User: The target is dihydrofolate reductase from Chitinophagaceae, possibly a single domain of the protein, and the binder is a nanobody.

Target sequence: MNQDAAHLFPFRISAIVAATRGNVIGKDNVMPWHLPADLKYFKQTTWGKPLIMGRKTFESMGGKALPGRPHIVITRQMQWSAPDVEVVHNLSDAFRAAAKYQTSEVFVTGGADIFQQAWAYLQRIYLTRIHADIEGNRYFPHIDPHEWQLIREQYHEADEKNPYAMSFQVWERKR

Starting nanobody: EVQLVESGGGLVQAGGSLRLSCVASGINISNSLLAWYRQPPGNERDWVATILDDLEFYADSVKGRFTVSRDNAKNTLYLQMNSLEPEDTATYYCWDFNGKIWGQGTLVTVSS

Modelled complex:
Amino acid sequence: MNQDAAHLFPFRISAIVAATRGNVIGKDNVMPWHLPADLKYFKQTTWGKPLIMGRKTFESMGGKALPGRPHIVITRQMQWSAPDVEVVHNLSDAFRAAAKYQTSEVFVTGGADIFQQAWAYLQRIYLTRIHADIEGNRYFPHIDPHEWQLIREQYHEADEKNPYAMSFQVWERKR
Amino acid sequence: EVQLVESGGGLVQAGGSLRLSCVASGINISNSLLAWYRQPPGNERDWVATILDDLEFYADSVKGRFTVSRDNAKNTLYLQMNSLEPEDTATYYCWDFNGKIWGQGTLVTVSS
Repeated sequence: MNQDAAHLFPFRISAIVAATRGNVIGKDNVMPWHLPADLKYFKQTTWGKPLIMGRKTFESMGGKALPGRPHIVITRQMQWSAPDVEVVHNLSDAFRAAAKYQTSEVFVTGGADIFQQAWAYLQRIYLTRIHADIEGNRYFPHIDPHEWQLIREQYHEADEKNPYAMSFQVWERKR
Repeated sequence: EVQLVESGGGLVQAGGSLRLSCVASGINISNSLLAWYRQPPGNERDWVATILDDLEFYADSVKGRFTVSRDNAKNTLYLQMNSLEPEDTATYYCWDFNGKIWGQGTLVTVSS
């Protein structure tokens, strides 16, 4: 019998993240890089599909909802709000909020605490591997190749606007 | 050792109702991600409903007709099935995500 975790919800739960060789995803609530090609990939990949993130990640991305996809923000602050954002206070309520969009896929976009909480539910990871060693203090968990299979990879060379080369990888949880 | 035992299946007329039970042993269902699946005769297994904490999720084909719930004191997962249709005919299984354990199933037959 096929017991894929993606078959437990009306949608696939995926992570999307950019991480260095050392799995760094941030430093002091900011991303210590600027990679327009990664931002374009992020926008295209998540188009029309709900995003779930922590409040600090939302603010680190500019504090403004991106057009074309719902934003569901998790915070313990009961009075926090932002324009065009649905506010929830735990991961379970984030999944409930996402279900109303009749989507096939929902993206968890960070931060580190939210990735950890969601880890058991993830079926796919859209990982931008940044080919650089950059210091940070926020990390993405190790992707164990015994649990996860790389199913797609596209290399992007560094260029005038993107100071680091990167690989757009898609990992899928093994059955 | 974790075990899941489904019961409550049977023959029912279209438009009728049944309540399925899944009794768990070896786990505490209050801390578990649990789901119902069904396998129509000669077909693949389909997801039906999931319960996570106090949240409920349903496949489109059963939304509004089926209700998943649990009784922590009895360590039992339920599926209330209303307005049954012949297309609901299947063997119904409960599933524990963390333990990767299926029950043995209970057959539901909906006659026209």

Where does the nanobody sit?

Model: The site combines the target's N-terminal loop, M1 to P10, with helical residues including S92, F95, R96, A99, A120 and Y121. Both chains are numbered sequentially, so nanobody positions follow no antibody scheme. All structures and outcomes here are computed predictions, with no experimental check.

User: What happens with F57D in the nanobody?

Model: It ranks lower than the starting design. F57, in CDR2, rests against the target's F9, P10, F95 and A99. With aspartate there, the nanobody cannot be placed reliably on the target. A short, charged side chain is probably a poor substitute for a ring on this hydrophobic patch.

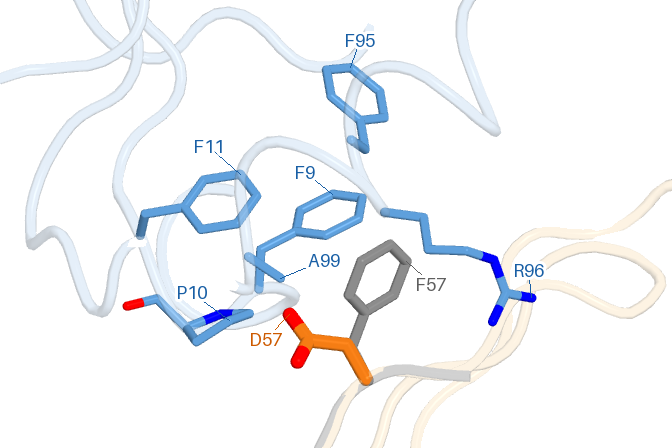
F57D is laid onto the earlier design's pose, with the old side chain gray, the new one orange and target residues, including F9, P10 and F95, blue. Only one of the repeated predictions is pictured each time, with dashes for its possible hydrogen bonds; some don't hold up in repeat predictions, and the text doesn't count them.

User: And F57E?

Model: This variant also underperforms the start in silico, and its bound arrangement is uncertain. Glutamate reaches one carbon farther than aspartate, but it would still bring a charge to the nonpolar surface that F57 covers.

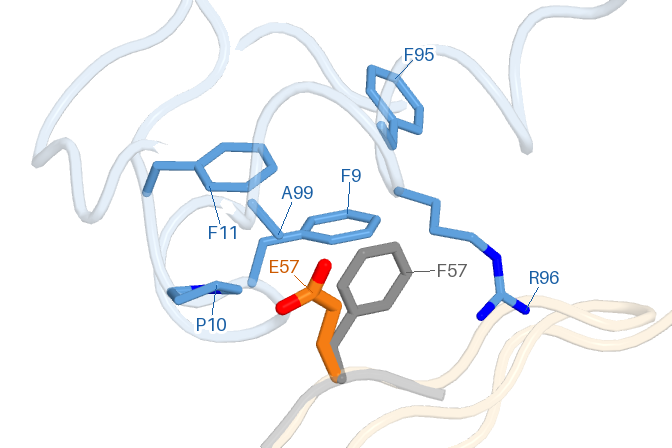
F57E is overlaid on the earlier design's pose beside target residues F9, P10, F95 and A99.

User: What does L55V do?

Model: It is predicted to boost binding greatly, and it becomes the best design so far. Valine at this CDR2 position touches the target's S92 and R96, just as leucine does. Nearby, the binder's D53, which starts with a hydrogen bond to S92, gains packing against that residue. The shorter side chain may let the loop settle closer to the helix, though the contact change is modest for so large a gain.

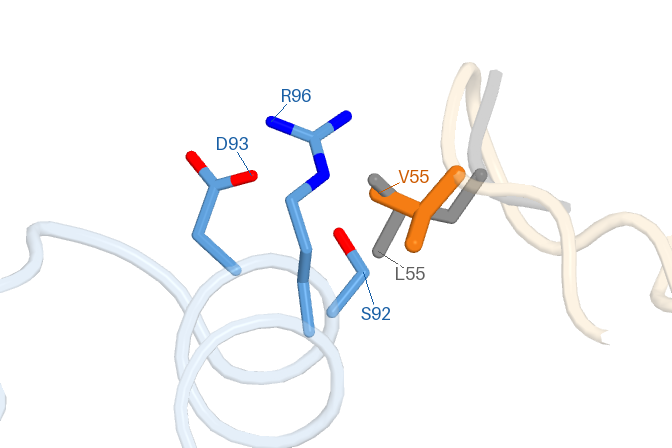
L55V is shown with target residues S92, D93 and R96.

User: With L55V carried forward, how does T50L fare?

Model: Computed binding goes down sharply. The binder's T50, in CDR2, forms a hydrogen bond with the backbone of the target's L8, while the leucine variant has no dependable placement. Leucine lacks a hydroxyl and takes more room, so the likely cause is a lost bond, crowding or both.

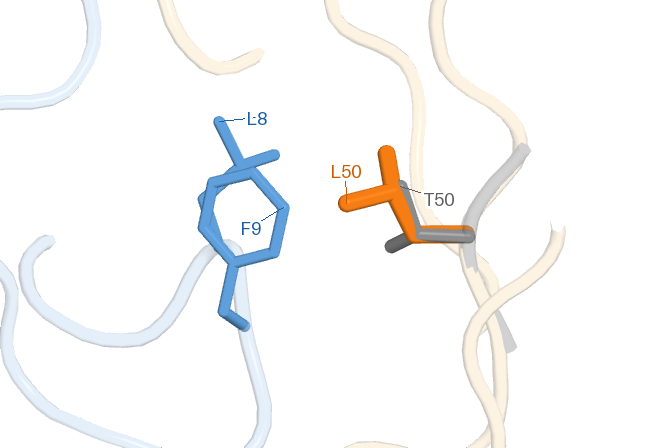
T50L appears next to target residues L8 and F9.

User: What about F57V?

Model: It ranks far lower than the best design so far, where F57 lies against the target's F9, P10, F95 and R96. The variant gives no trustworthy complex to inspect. Valine is nonpolar, which suggests that hydrophobicity alone is insufficient and that the ring's reach and broad face matter.

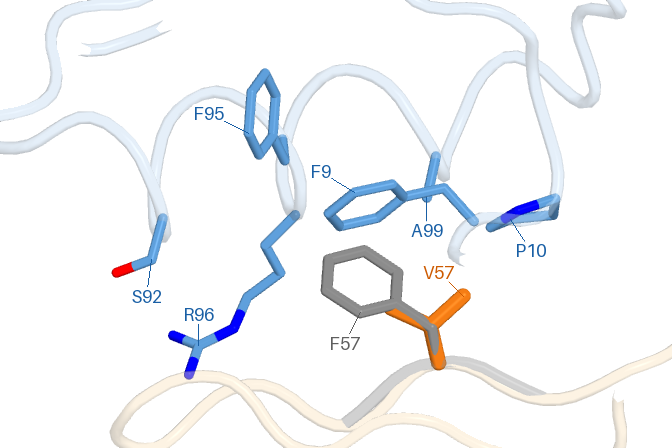
F57V is laid onto the earlier design's pose near target residues F9, P10, F95 and R96.

User: How does L52Q compare?

Model: It is predicted to diminish binding substantially. The binder's L52, in CDR2, nestles against the target's F9, S92 and F95, and with glutamine the docking becomes uncertain. Burying an amide beside two phenyl rings would plausibly cost its hydrogen bonds to water and return little.

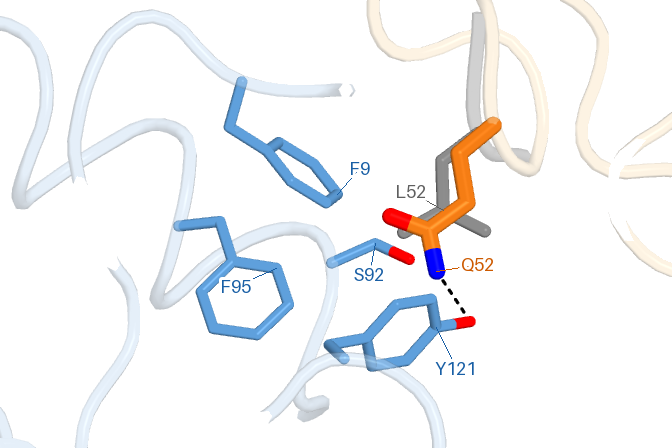
L52Q is drawn among target residues F9, S92, F95 and Y121.

User: And F57G?

Model: Computed binding goes down steeply. Glycine removes the whole side chain that meets the target's F9, P10, F95 and R96, and no clear binding mode emerges. It presumably leaves that patch uncovered and may also loosen the binder's backbone.

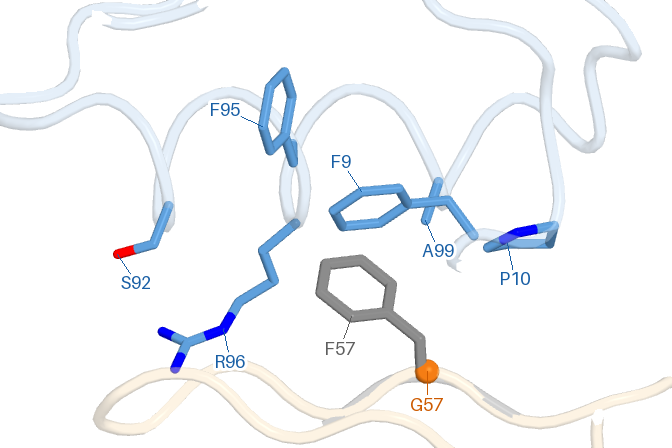
F57G is superimposed on the earlier design's pose with target residues F9, P10, F95 and R96.

User: What does L52F give?

Model: It ranks about level with the best design so far, so L52 stays. Phenylalanine keeps leucine's contacts with the target's F9, S92 and F95 and also reaches Y121. The position evidently accepts a larger hydrophobic group, but the added contact brings no clear predicted benefit.

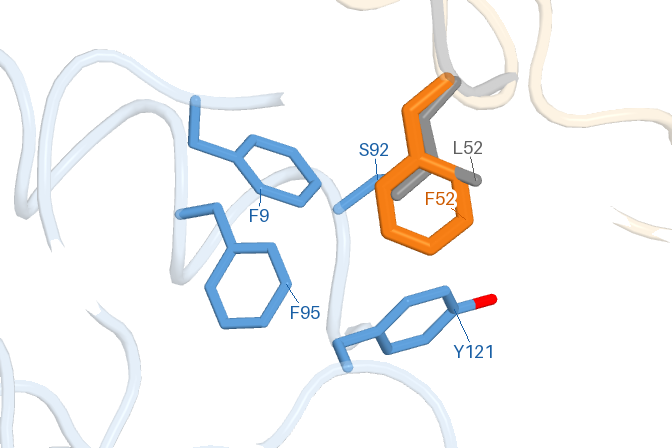
L52F is shown among target residues F9, S92, F95 and Y121.

User: What happens with L33V?

Model: This variant outperforms in silico, making L33V+L55V the best design so far. Leucine at this CDR1 position touches the target's L8, F9 and Y121. Valine keeps L8 and Y121 but gives up F9, while the binder's T50 gains packing against L8. A smaller side chain may let its neighbours fit more snugly around the target's loop, so losing a contact need not be a setback.

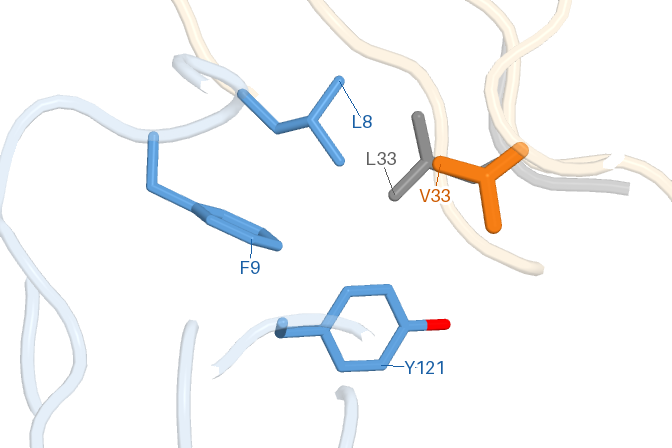
L33V is drawn with target residues L8, F9 and Y121.

User: Building on L33V+L55V, what about Y58V?

Model: Computed binding is essentially unchanged, and the edit is not kept. The binder's Y58 only grazes the target's P10, and valine makes no lasting contact. This CDR2 position appears to contribute little, despite being next to F57.

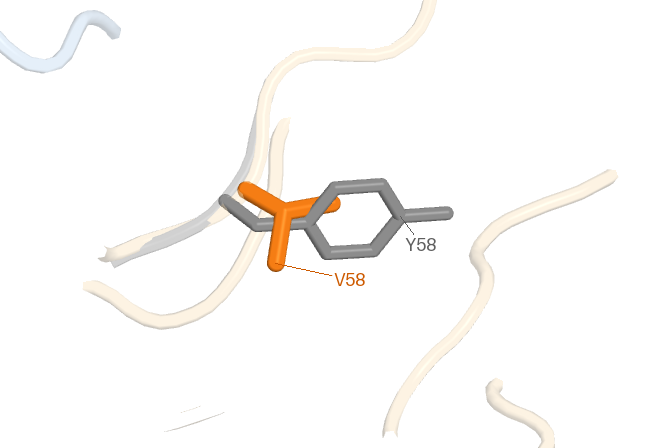
Y58V is shown with no target residue close enough to draw.

User: How does F57S do?

Model: It underperforms by a wide margin in silico. In the best design so far, F57 spans the target's F9, P10, F95, R96 and A99, whereas the serine variant cannot be positioned with confidence. Like the other replacements here, serine probably cannot supply the broad nonpolar surface that bridges the target's loop and helix.

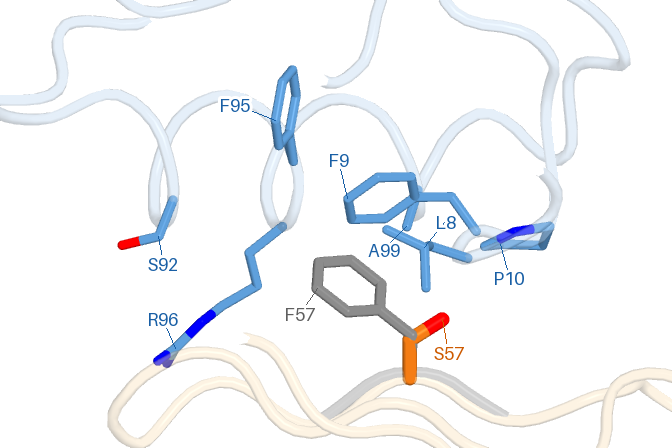
F57S is laid onto the earlier design's pose beside target residues F9, P10, F95, R96 and A99.

User: And I29V?

Model: The ranking is about the same, so I29 remains. Neither side chain at this CDR1 position touches the target consistently. The binder's V33 loses its contact with the target's Y121, at no evident cost.

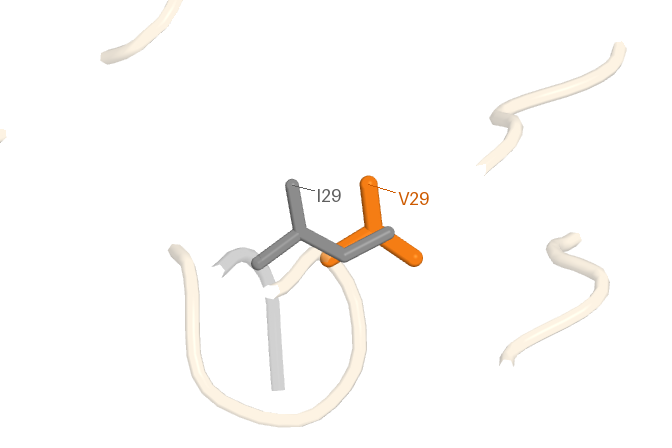
I29V appears alone, with no target residue near enough to include.

User: What is the effect of T50W?

Model: It is predicted to diminish binding greatly. T50 now both presses against the target's L8 and hydrogen bonds to its backbone, and the tryptophan variant yields no reliable arrangement. Together with T50L, this suggests a tight space that suits a small hydroxyl-bearing residue, although neither edit separates size from hydrogen bonding.

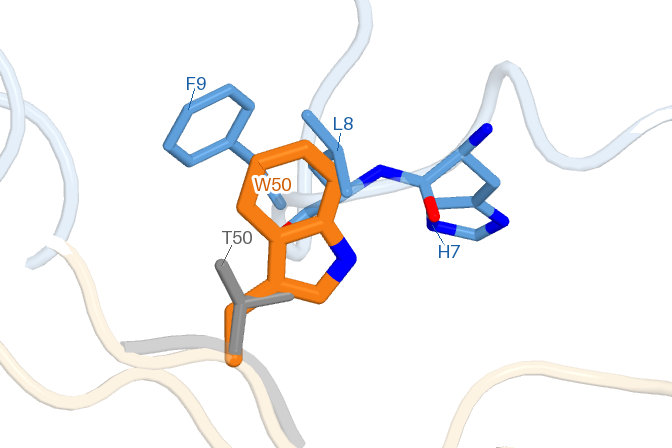
T50W is overlaid on the earlier design's pose near target residues H7, L8 and F9.

User: How about V55T?

Model: It ranks lower, so V55 stays. Valine sits against the target's S92 and R96. Threonine keeps the R96 contact and adds a hydrogen bond to it, but loses S92. The two side chains are similar in shape, so compact nonpolar packing seems worth more here than a hydrogen bond that water could also provide.

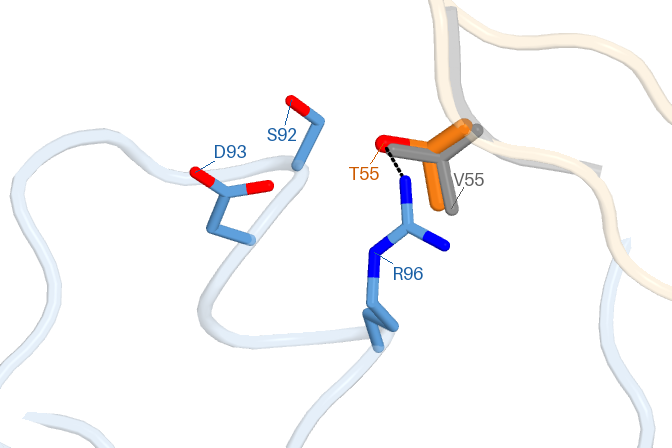
V55T is drawn beside target residues S92, D93 and R96.

User: What does F97Y do?

Model: Computed binding goes down a long way. The binder's F97, in CDR3, contacts the target's L8, A120 and Y121. Tyrosine retains L8 and forms a hydrogen bond to the backbone of A120, but the packing against A120 and Y121 disappears. Accommodating the hydroxyl may shift the ring out of a close hydrophobic fit.

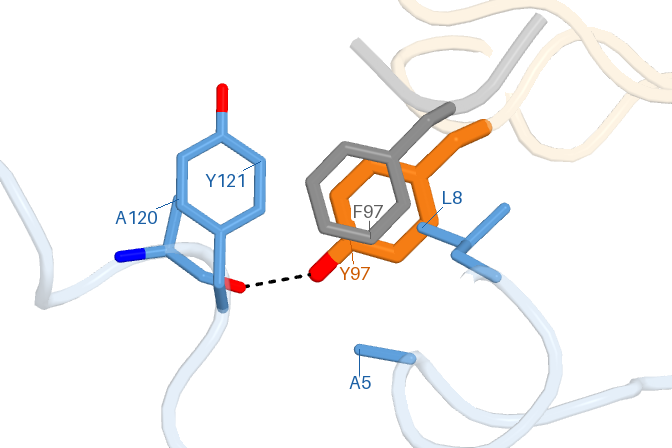
F97Y is shown with target residues A5, L8, A120 and Y121.

User: What about L52F on the L33V+L55V design?

Model: Here it is predicted to boost binding, and it is kept. Leucine meets the target's F9, S92 and F95, and phenylalanine adds both Y121 and L91. The earlier L52F variant, which does not reach L91, differs only in having leucine at binder position 33. One inference is that the smaller V33 leaves room for the ring to sit deeper.

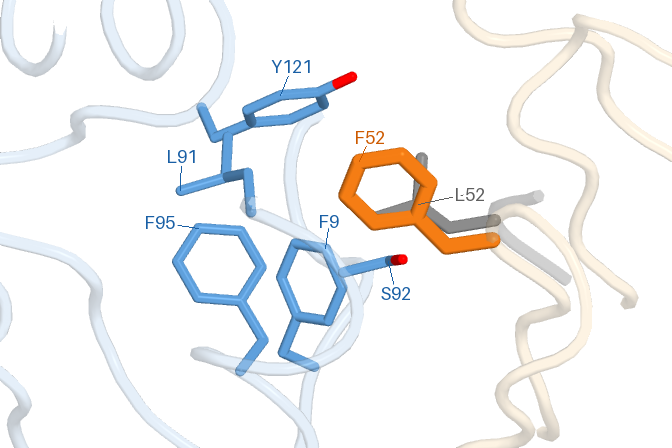
L52F is drawn among target residues F9, L91, S92, F95 and Y121.

User: Which design is best overall?

Model: L33V+L52F+L55V, which ranks far higher than the start and has a confidently predicted interface.

Its sequence is: EVQLVESGGGLVQAGGSLRLSCVASGINISNSVLAWYRQPPGNERDWVATIFDDVEFYADSVKGRFTVSRDNAKNTLYLQMNSLEPEDTATYYCWDFNGKIWGQGTLVTVSS

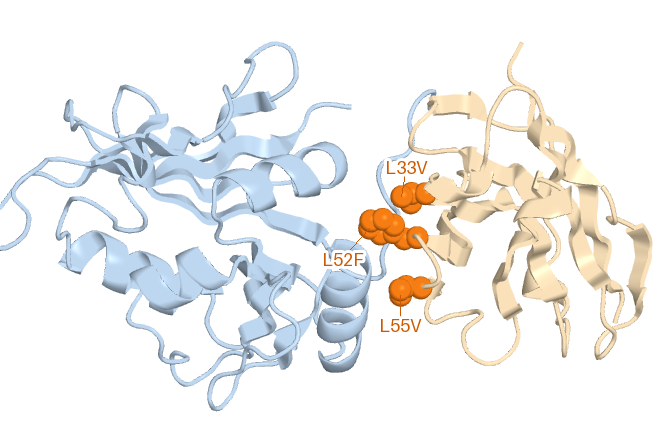
The whole final complex shows the target in pale blue and the binder in pale orange, with the side chains changed by L33V+L52F+L55V as orange spheres.

User: What does this target want from a binder?

Model: The predictions favor close hydrophobic coverage of the target's L8, F9, P10, F95 and Y121. On the binder, that means phenylalanine at 57 and 97, phenylalanine at 52 when paired with valine at 33, a compact valine at 55, and threonine at 50 to meet the backbone of the target's loop.

The binder's Y37, R45, W47, W95 and W102 also hold that loop in the model, and its D53 hydrogen bonds to the target's S92. The binder's D54 lies near the target's like-charged D93, a possible repulsion. No variant tests these positions, while the edits at 29 and 58 make little difference.

The predictions argue against small or charged residues at 57, bulky ones at 50, and polar replacements at 52, 55 or 97, even where they add a hydrogen bond.